# Mutating a minibinder against an Anabaena protein

Our target was the AMP-binding enzyme C-terminal domain-containing protein from an unclassified Anabaena.

Target sequence: MQLDHHSQVLVTSLNQSFAYQEIEVAIRSSLTVDDCVVIERQTEQGKPELVAYIVPSGLFAPEQLLSHLQTILPRELMPTVFVPISTIPLTDAI

Starting minibinder sequence: SRERRERKILRAALELNGLFLGRAIALAKQKTEEAKEEIRELMSRMKAYNEVFIRLAKKLGSERLVRELEDLNDEMVGKFREALAQ

Predicted starting complex, target first:
Amino acid sequence: MQLDHHSQVLVTSLNQSFAYQEIEVAIRSSLTVDDCVVIERQTEQGKPELVAYIVPSGLFAPEQLLSHLQTILPRELMPTVFVPISTIPLTDAI
Amino acid sequence: SRERRERKILRAALELNGLFLGRAIALAKQKTEEAKEEIRELMSRMKAYNEVFIRLAKKLGSERLVRELEDLNDEMVGKFREALAQ
């Protein structure tokens, strides 16, 4: 039996908000992270990818974060890019 | 500090369990066997997350946090079973 869940779980519009929140909570459970936001963007090829913007607790420790996420987060939900930032922008203007 | 780490774990567990339960309650309104199967999958994933949080609490040596997370897991499983029974 062939299941399409791998190709559909990451990009289904019905579940995008839930998936981003699940990933963000998993990231915030890491001791190396103070805060984060997950955003979908398109690569140069037009393919969707997940980018995690990370407010580090101290020095940016992407290898420790990745190791933590590999124990807790399903592979299909893993962000492909981690970007350190100093604060999460808070704005009503888009 | 150990207290900050405990709060971080507990907050993450509460947020994640709440997210999963909210999704389960919404699915229960559909009254379909497909929705019930998805609720069971969500419950399984939530329990797996809680097992990880409990292991982190054990690494901290916090017996209080372990008990709190075990109690949270049991309460949430009960709420999932209520959602499945609707």

Everything said here about binding, structures and outcomes alike, was predicted by computation rather than measured.

## L16I

We begin on the binder's first helix with L16I, which ranked lower than the starting design. That design therefore remained the reference, the best so far and the basis of each new variant. L16 had rested against target V25, and isoleucine touched E22 as well. Elsewhere, though, binder K8 lost touch with target L31, and binder F53 with target I72. Branching close to the backbone may have shifted how the helix sat.

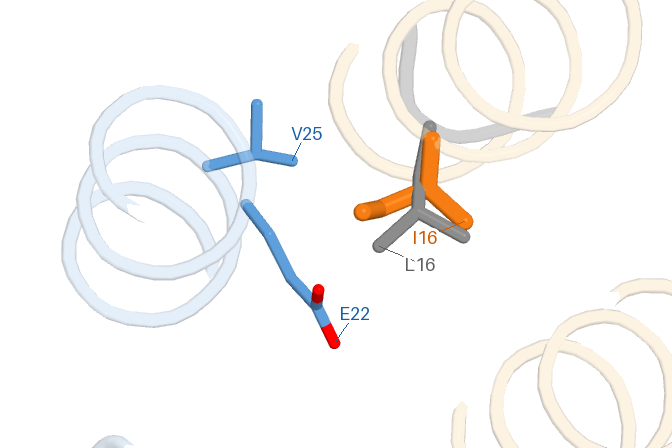
L16I beside target E22 and V25, with the old side chain in gray, the new one in orange and target residues in blue. The close-ups each come from a single predicted structure, whose polar contacts are dashed; the text counts only contacts that most of the models share.

## Y49V

Y49V, on the second helix, was computed to be strongly unfavorable. The tyrosine had hydrogen-bonded to target E22 while lying against both E22 and I72. With valine, the binder could not be placed reliably, probably because so short a side chain offered neither the reach nor the hydrogen bond.

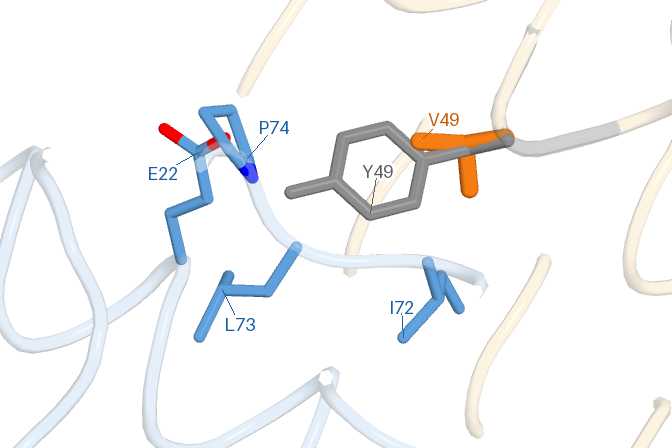
Y49V laid onto the reference pose, with target E22, I72, L73 and P74.

## Y49R

With Y49R at the same position, the modelled interface deteriorated. On paper the arginine looked good: it formed a salt bridge with target E22, stayed against I72 and hydrogen-bonded to the I72 backbone. However, binder F20 lost its contact with E22. Both replacements suggested that this site valued the aromatic ring, and that length and polar bonds were not enough.

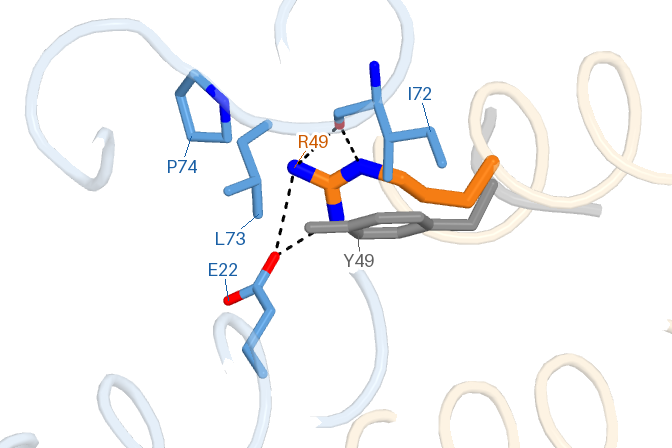
Y49R with target E22, I72, L73 and P74.

## L19R

Back on the first helix, L19R ranked far lower than the reference. Leucine had nestled among target F18, Q21 and E22, and the variant gave no trustworthy complex. You might expect arginine to welcome a nearby glutamate, but the spot apparently needed a compact, nonpolar side chain.

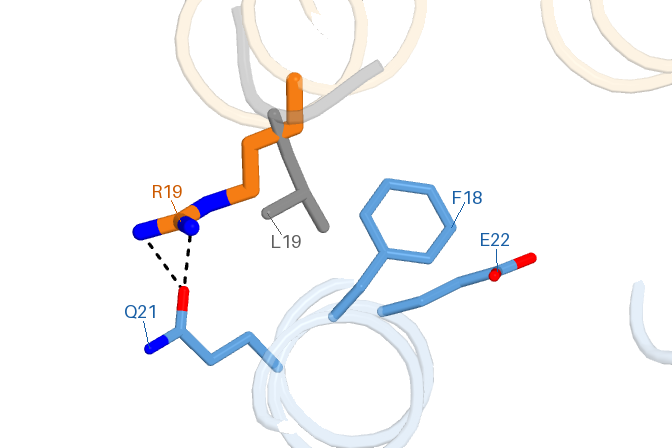
L19R with target F18, Q21 and E22.

## R45H

The modelled interface deteriorated sharply with R45H, on the second helix. Arginine had made a salt bridge to target E22, and with histidine the binder's placement became uncertain. Histidine is shorter and mostly uncharged at neutral pH, so it probably could not sustain that pairing.

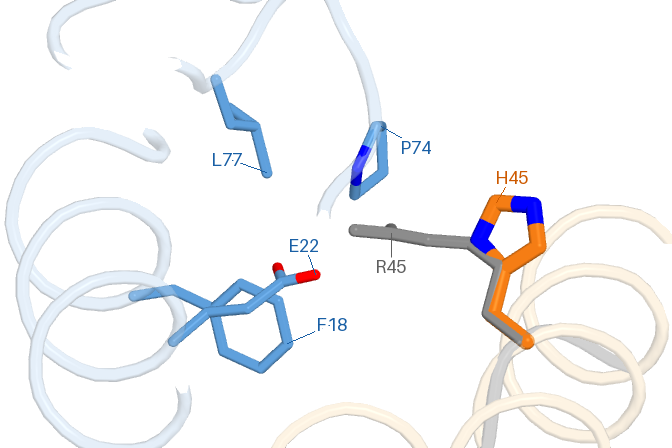
R45H laid onto the reference pose, with target F18, E22, P74 and L77.

## A12S, F20Y and L42V

This variant combined A12S and F20Y on the first helix with L42V on the second, and was computed to be highly unfavorable. In the reference, A12 met target S29, F20 met F18 and E22, and L42 also leaned on F18. No dependable arrangement emerged afterwards. Added hydroxyl groups or thinner cover over F18 could have been responsible, but we cannot single out a mutation.

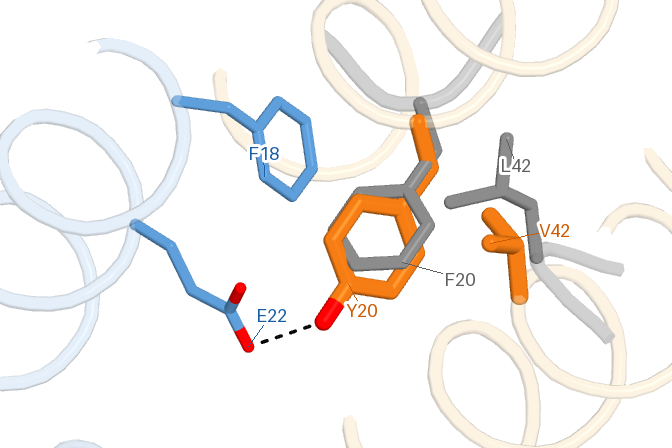
F20Y and L42V with target F18 and E22.

## R23M

R23M, on the first helix, ranked lower. The arginine had lain against target F18, and methionine left the binding geometry unresolved. Methionine generally suits aromatic neighbors, so the missing positive charge, which can interact favorably with a ring, may have mattered.

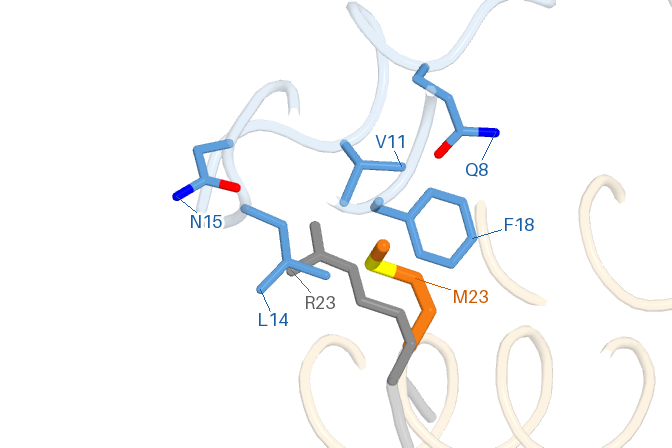
R23M with target Q8, V11, L14, N15 and F18.

## K8T

Nearer the start of that helix, K8T made the modelled interface deteriorate severely. Lysine had reached alongside target L31 to hydrogen-bond with the backbone of R28 and V33. The variant had no convincing docked position. Threonine was presumably too short to reach those carbonyl oxygens, which are natural partners for a lysine's charged tip.

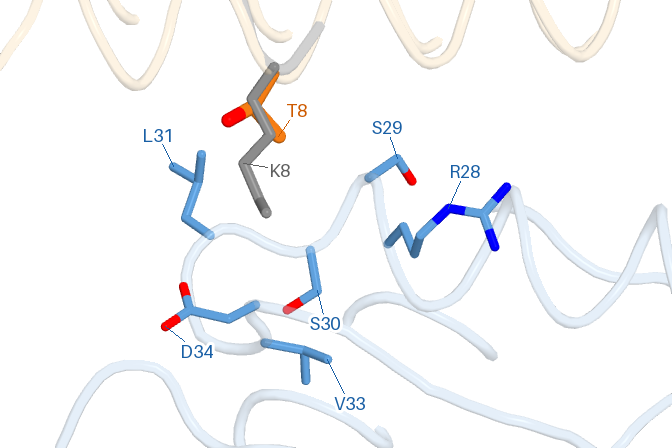
K8T with target R28, S29, S30, L31, V33 and D34.

## R5Y

One helical turn earlier, R5Y was computed to be favorable. Arginine had rested on target L31. Tyrosine kept that contact and also engaged H68, through both packing and a hydrogen bond. A ring with a polar tip plausibly suited this pairing of leucine and histidine, even though binder F53 lost its contact with target I72. This variant became the reference.

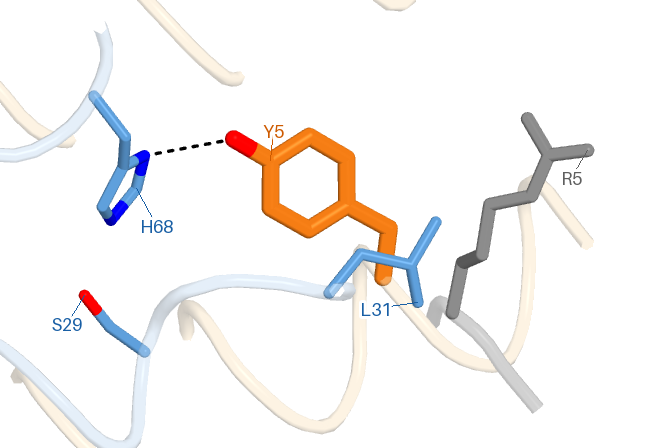
R5Y with target S29, L31 and H68.

## V52I

V52I, on the second helix, ranked higher than the R5Y reference. Valine had touched target T71 and I72, and isoleucine touched the same residues. The contacts alone did not explain the gain, although an extra carbon may have filled the space more snugly. The reference now carried R5Y and V52I.

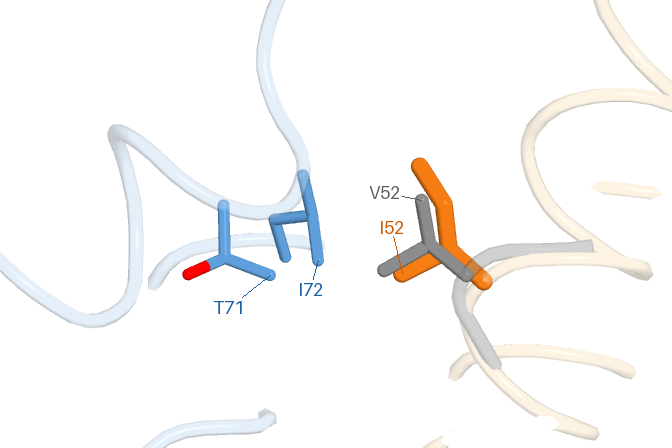
V52I with target T71 and I72.

## A35G

A35G, also on the second helix, was computed to be very unfavorable. Neither alanine nor glycine made a lasting contact with the target, so the interface offered no explanation. Glycine tends to destabilize helices, and the cost may have fallen on the binder's own fold.

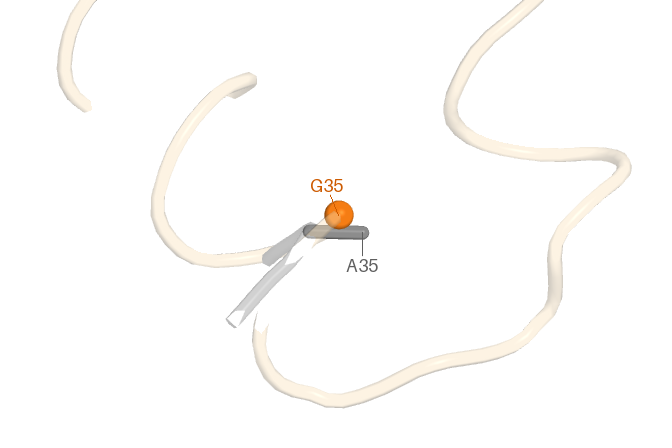
A35G, with no target residue near enough to be drawn.

## L16I, F20H and A26E

With L16I, F20H and A26E together on the first helix, the modelled interface deteriorated greatly. In this reference, L16 lay against target E22 and V25, F20 against F18 and E22, and binder A26 had no regular target partner. The variant could not be docked with confidence. Greater polarity at position 20 was one possible cause, but the effects could not be separated here.

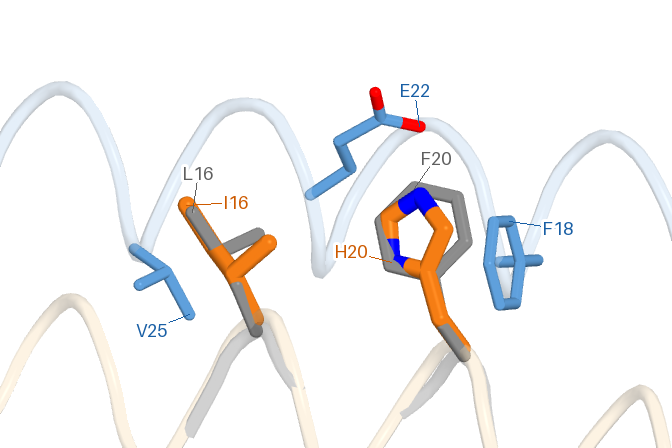
L16I and F20H laid onto the reference pose, with target F18, E22 and V25.

## L16I, F20H and R23K

A related combination, L16I, F20H and R23K, ranked far lower. Besides altering the same packing at positions 16 and 20, it replaced an arginine that touched target F18 and, in this reference, hydrogen-bonded to N15. Again the binder's location was uncertain. Suspicion fell on the shared pair, L16I and F20H, though that pair was never tested by itself.

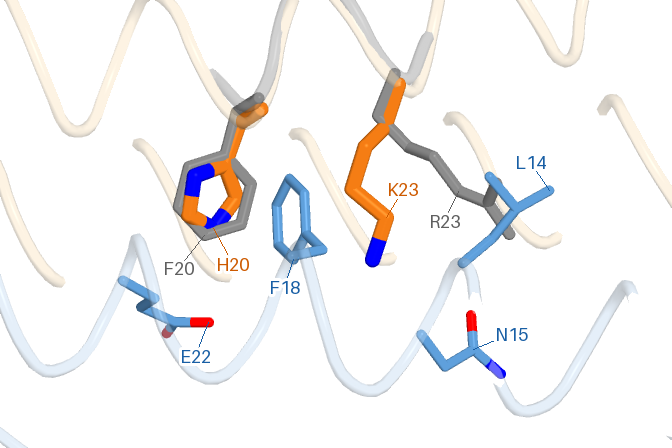
R23K and F20H laid onto the reference pose, with target L14, N15, F18 and E22.

## F20H

On its own, F20H was computed to be unfavorable. Histidine still met target F18 and E22, as phenylalanine had, but a smaller, more polar ring was probably a poorer partner for F18. The setback was milder than in either triple variant containing it, suggesting that the accompanying mutations had added to those losses.

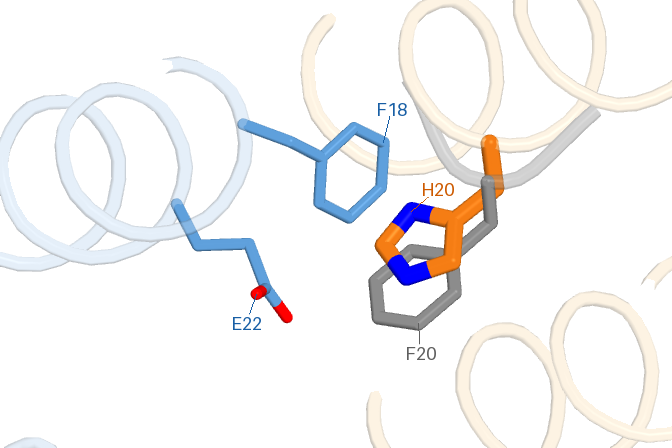
F20H with target F18 and E22.

## A12R

A12R, on the first helix, ranked far below the reference. Alanine had sat against target S29, and with arginine no reliable complex was predicted. Where a methyl group already reaches the target there is usually little spare room, so crowding was the likely problem.

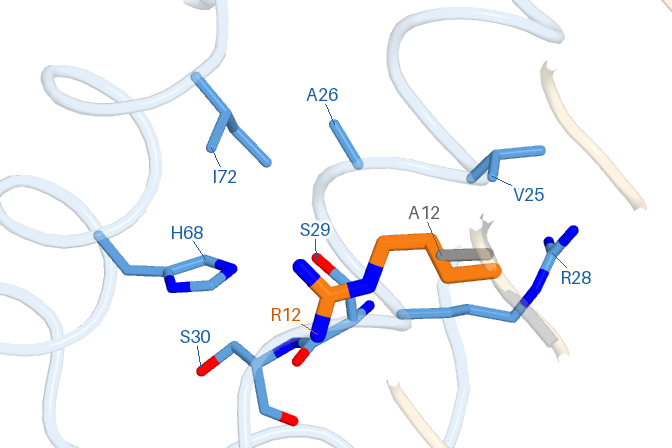
A12R laid onto the reference pose, with target residues including V25, S29, H68 and I72.

## L16I, R23K and F53Y

When L16I and R23K on the first helix were joined by F53Y on the second, the modelled interface improved. I16 kept leucine's contacts with target E22 and V25. K23 stayed against F18 but lacked the hydrogen bond to N15. Y53 settled against target I72, whereas F53 had no persistent contact in the reference.

It is tempting to credit the tyrosine, especially since L16I alone had ranked lower in the starting design, but no variant isolated F53Y. All three mutations passed into the new reference.

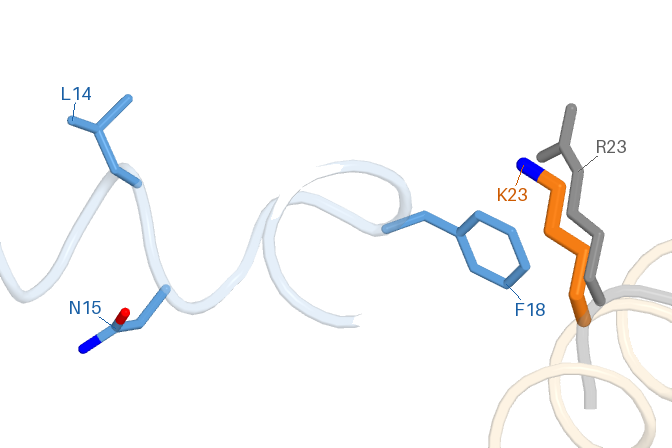
R23K with target L14, N15 and F18.

## K23E, R45S and Y53K

K23E, R45S and Y53K, spread over both helices, were together computed to be strongly unfavorable. K23 had touched target F18, R45 had paired with E22, and Y53 had covered I72. Afterwards the binder found no well-defined position. Reversing a charge, removing a salt bridge and replacing an aromatic ring could each have contributed.

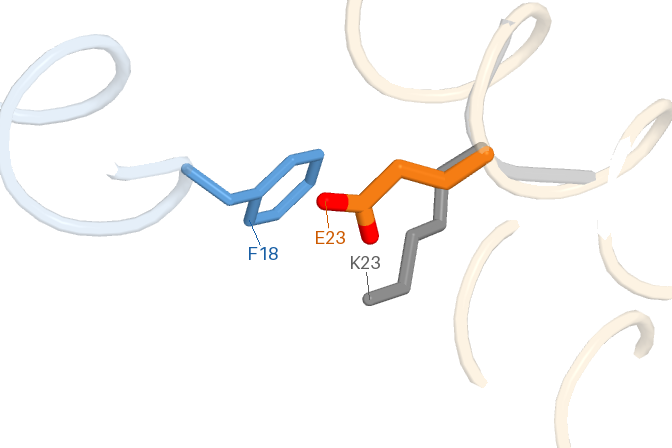
K23E laid onto the reference pose, with target F18.

## A48S

A48S, on the second helix, left the ranking essentially unchanged. Neither side chain engaged the target consistently, and a small polar group seemed to be tolerated here. The reference kept its alanine.

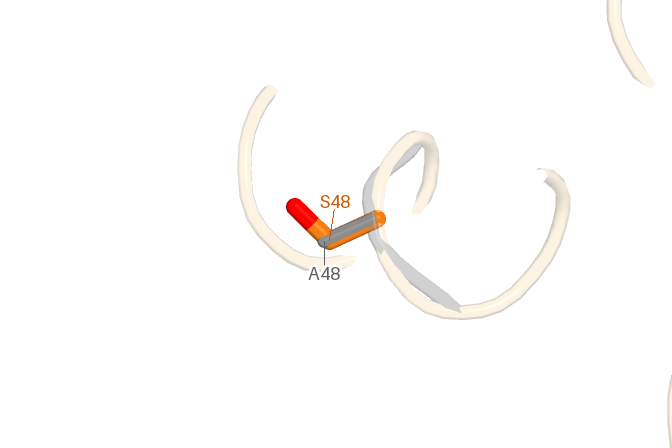
A48S, with no target residue near enough to be drawn.

## R5Y, L16I, R23K, V52I and F53Y together

The best design overall carried these five mutations. It ranked far higher than the starting design, and its interface was predicted with confidence.

Final sequence: SRERYERKILRAALEINGLFLGKAIALAKQKTEEAKEEIRELMSRMKAYNEIYIRLAKKLGSERLVRELEDLNDEMVGKFREALAQ

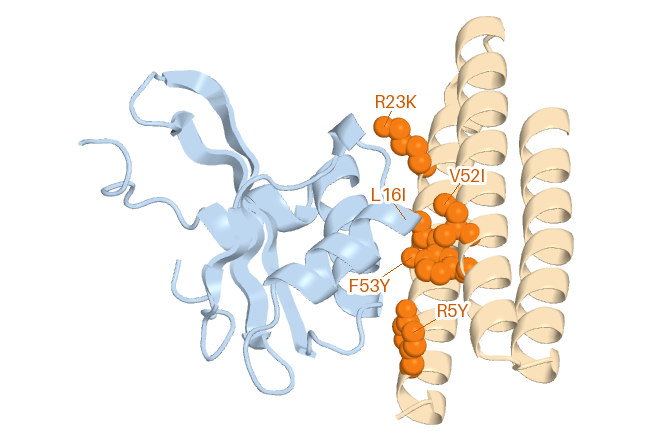
The whole final complex, with the target in pale blue, the binder in pale orange and the side chains changed from the start as orange spheres.

So what did this target want from a binder? Along target F18, Q21, E22 and V25, the predictions favored nonpolar side chains on the first helix: L19, F20 and an aliphatic residue at 16, where isoleucine was kept only in combination. Polar partners surrounded that patch, with binder R45 and Y49 bonding to target E22, and arginine or lysine at 23 beside F18. Binder E15 and R4 formed salt bridges with target R28 and D34, respectively, though neither was varied.

Around target S29 and L31, the predictions favored a small residue at binder position 12, a long lysine at 8 to reach the target backbone, and a tyrosine at 5 that also engaged H68. Against target I72, they favored bulky packing from the second helix, supplied by Y49, I52 and Y53.

The changes to avoid, by these predictions, were shortening binder K8 or R45, putting a bulky charged residue at 12, bringing charge or polarity to 19 or 20, removing the positive charge at 23, and giving up the ring at 49. Glycine at helical position 35 was disfavored too, even without a steady contact to lose.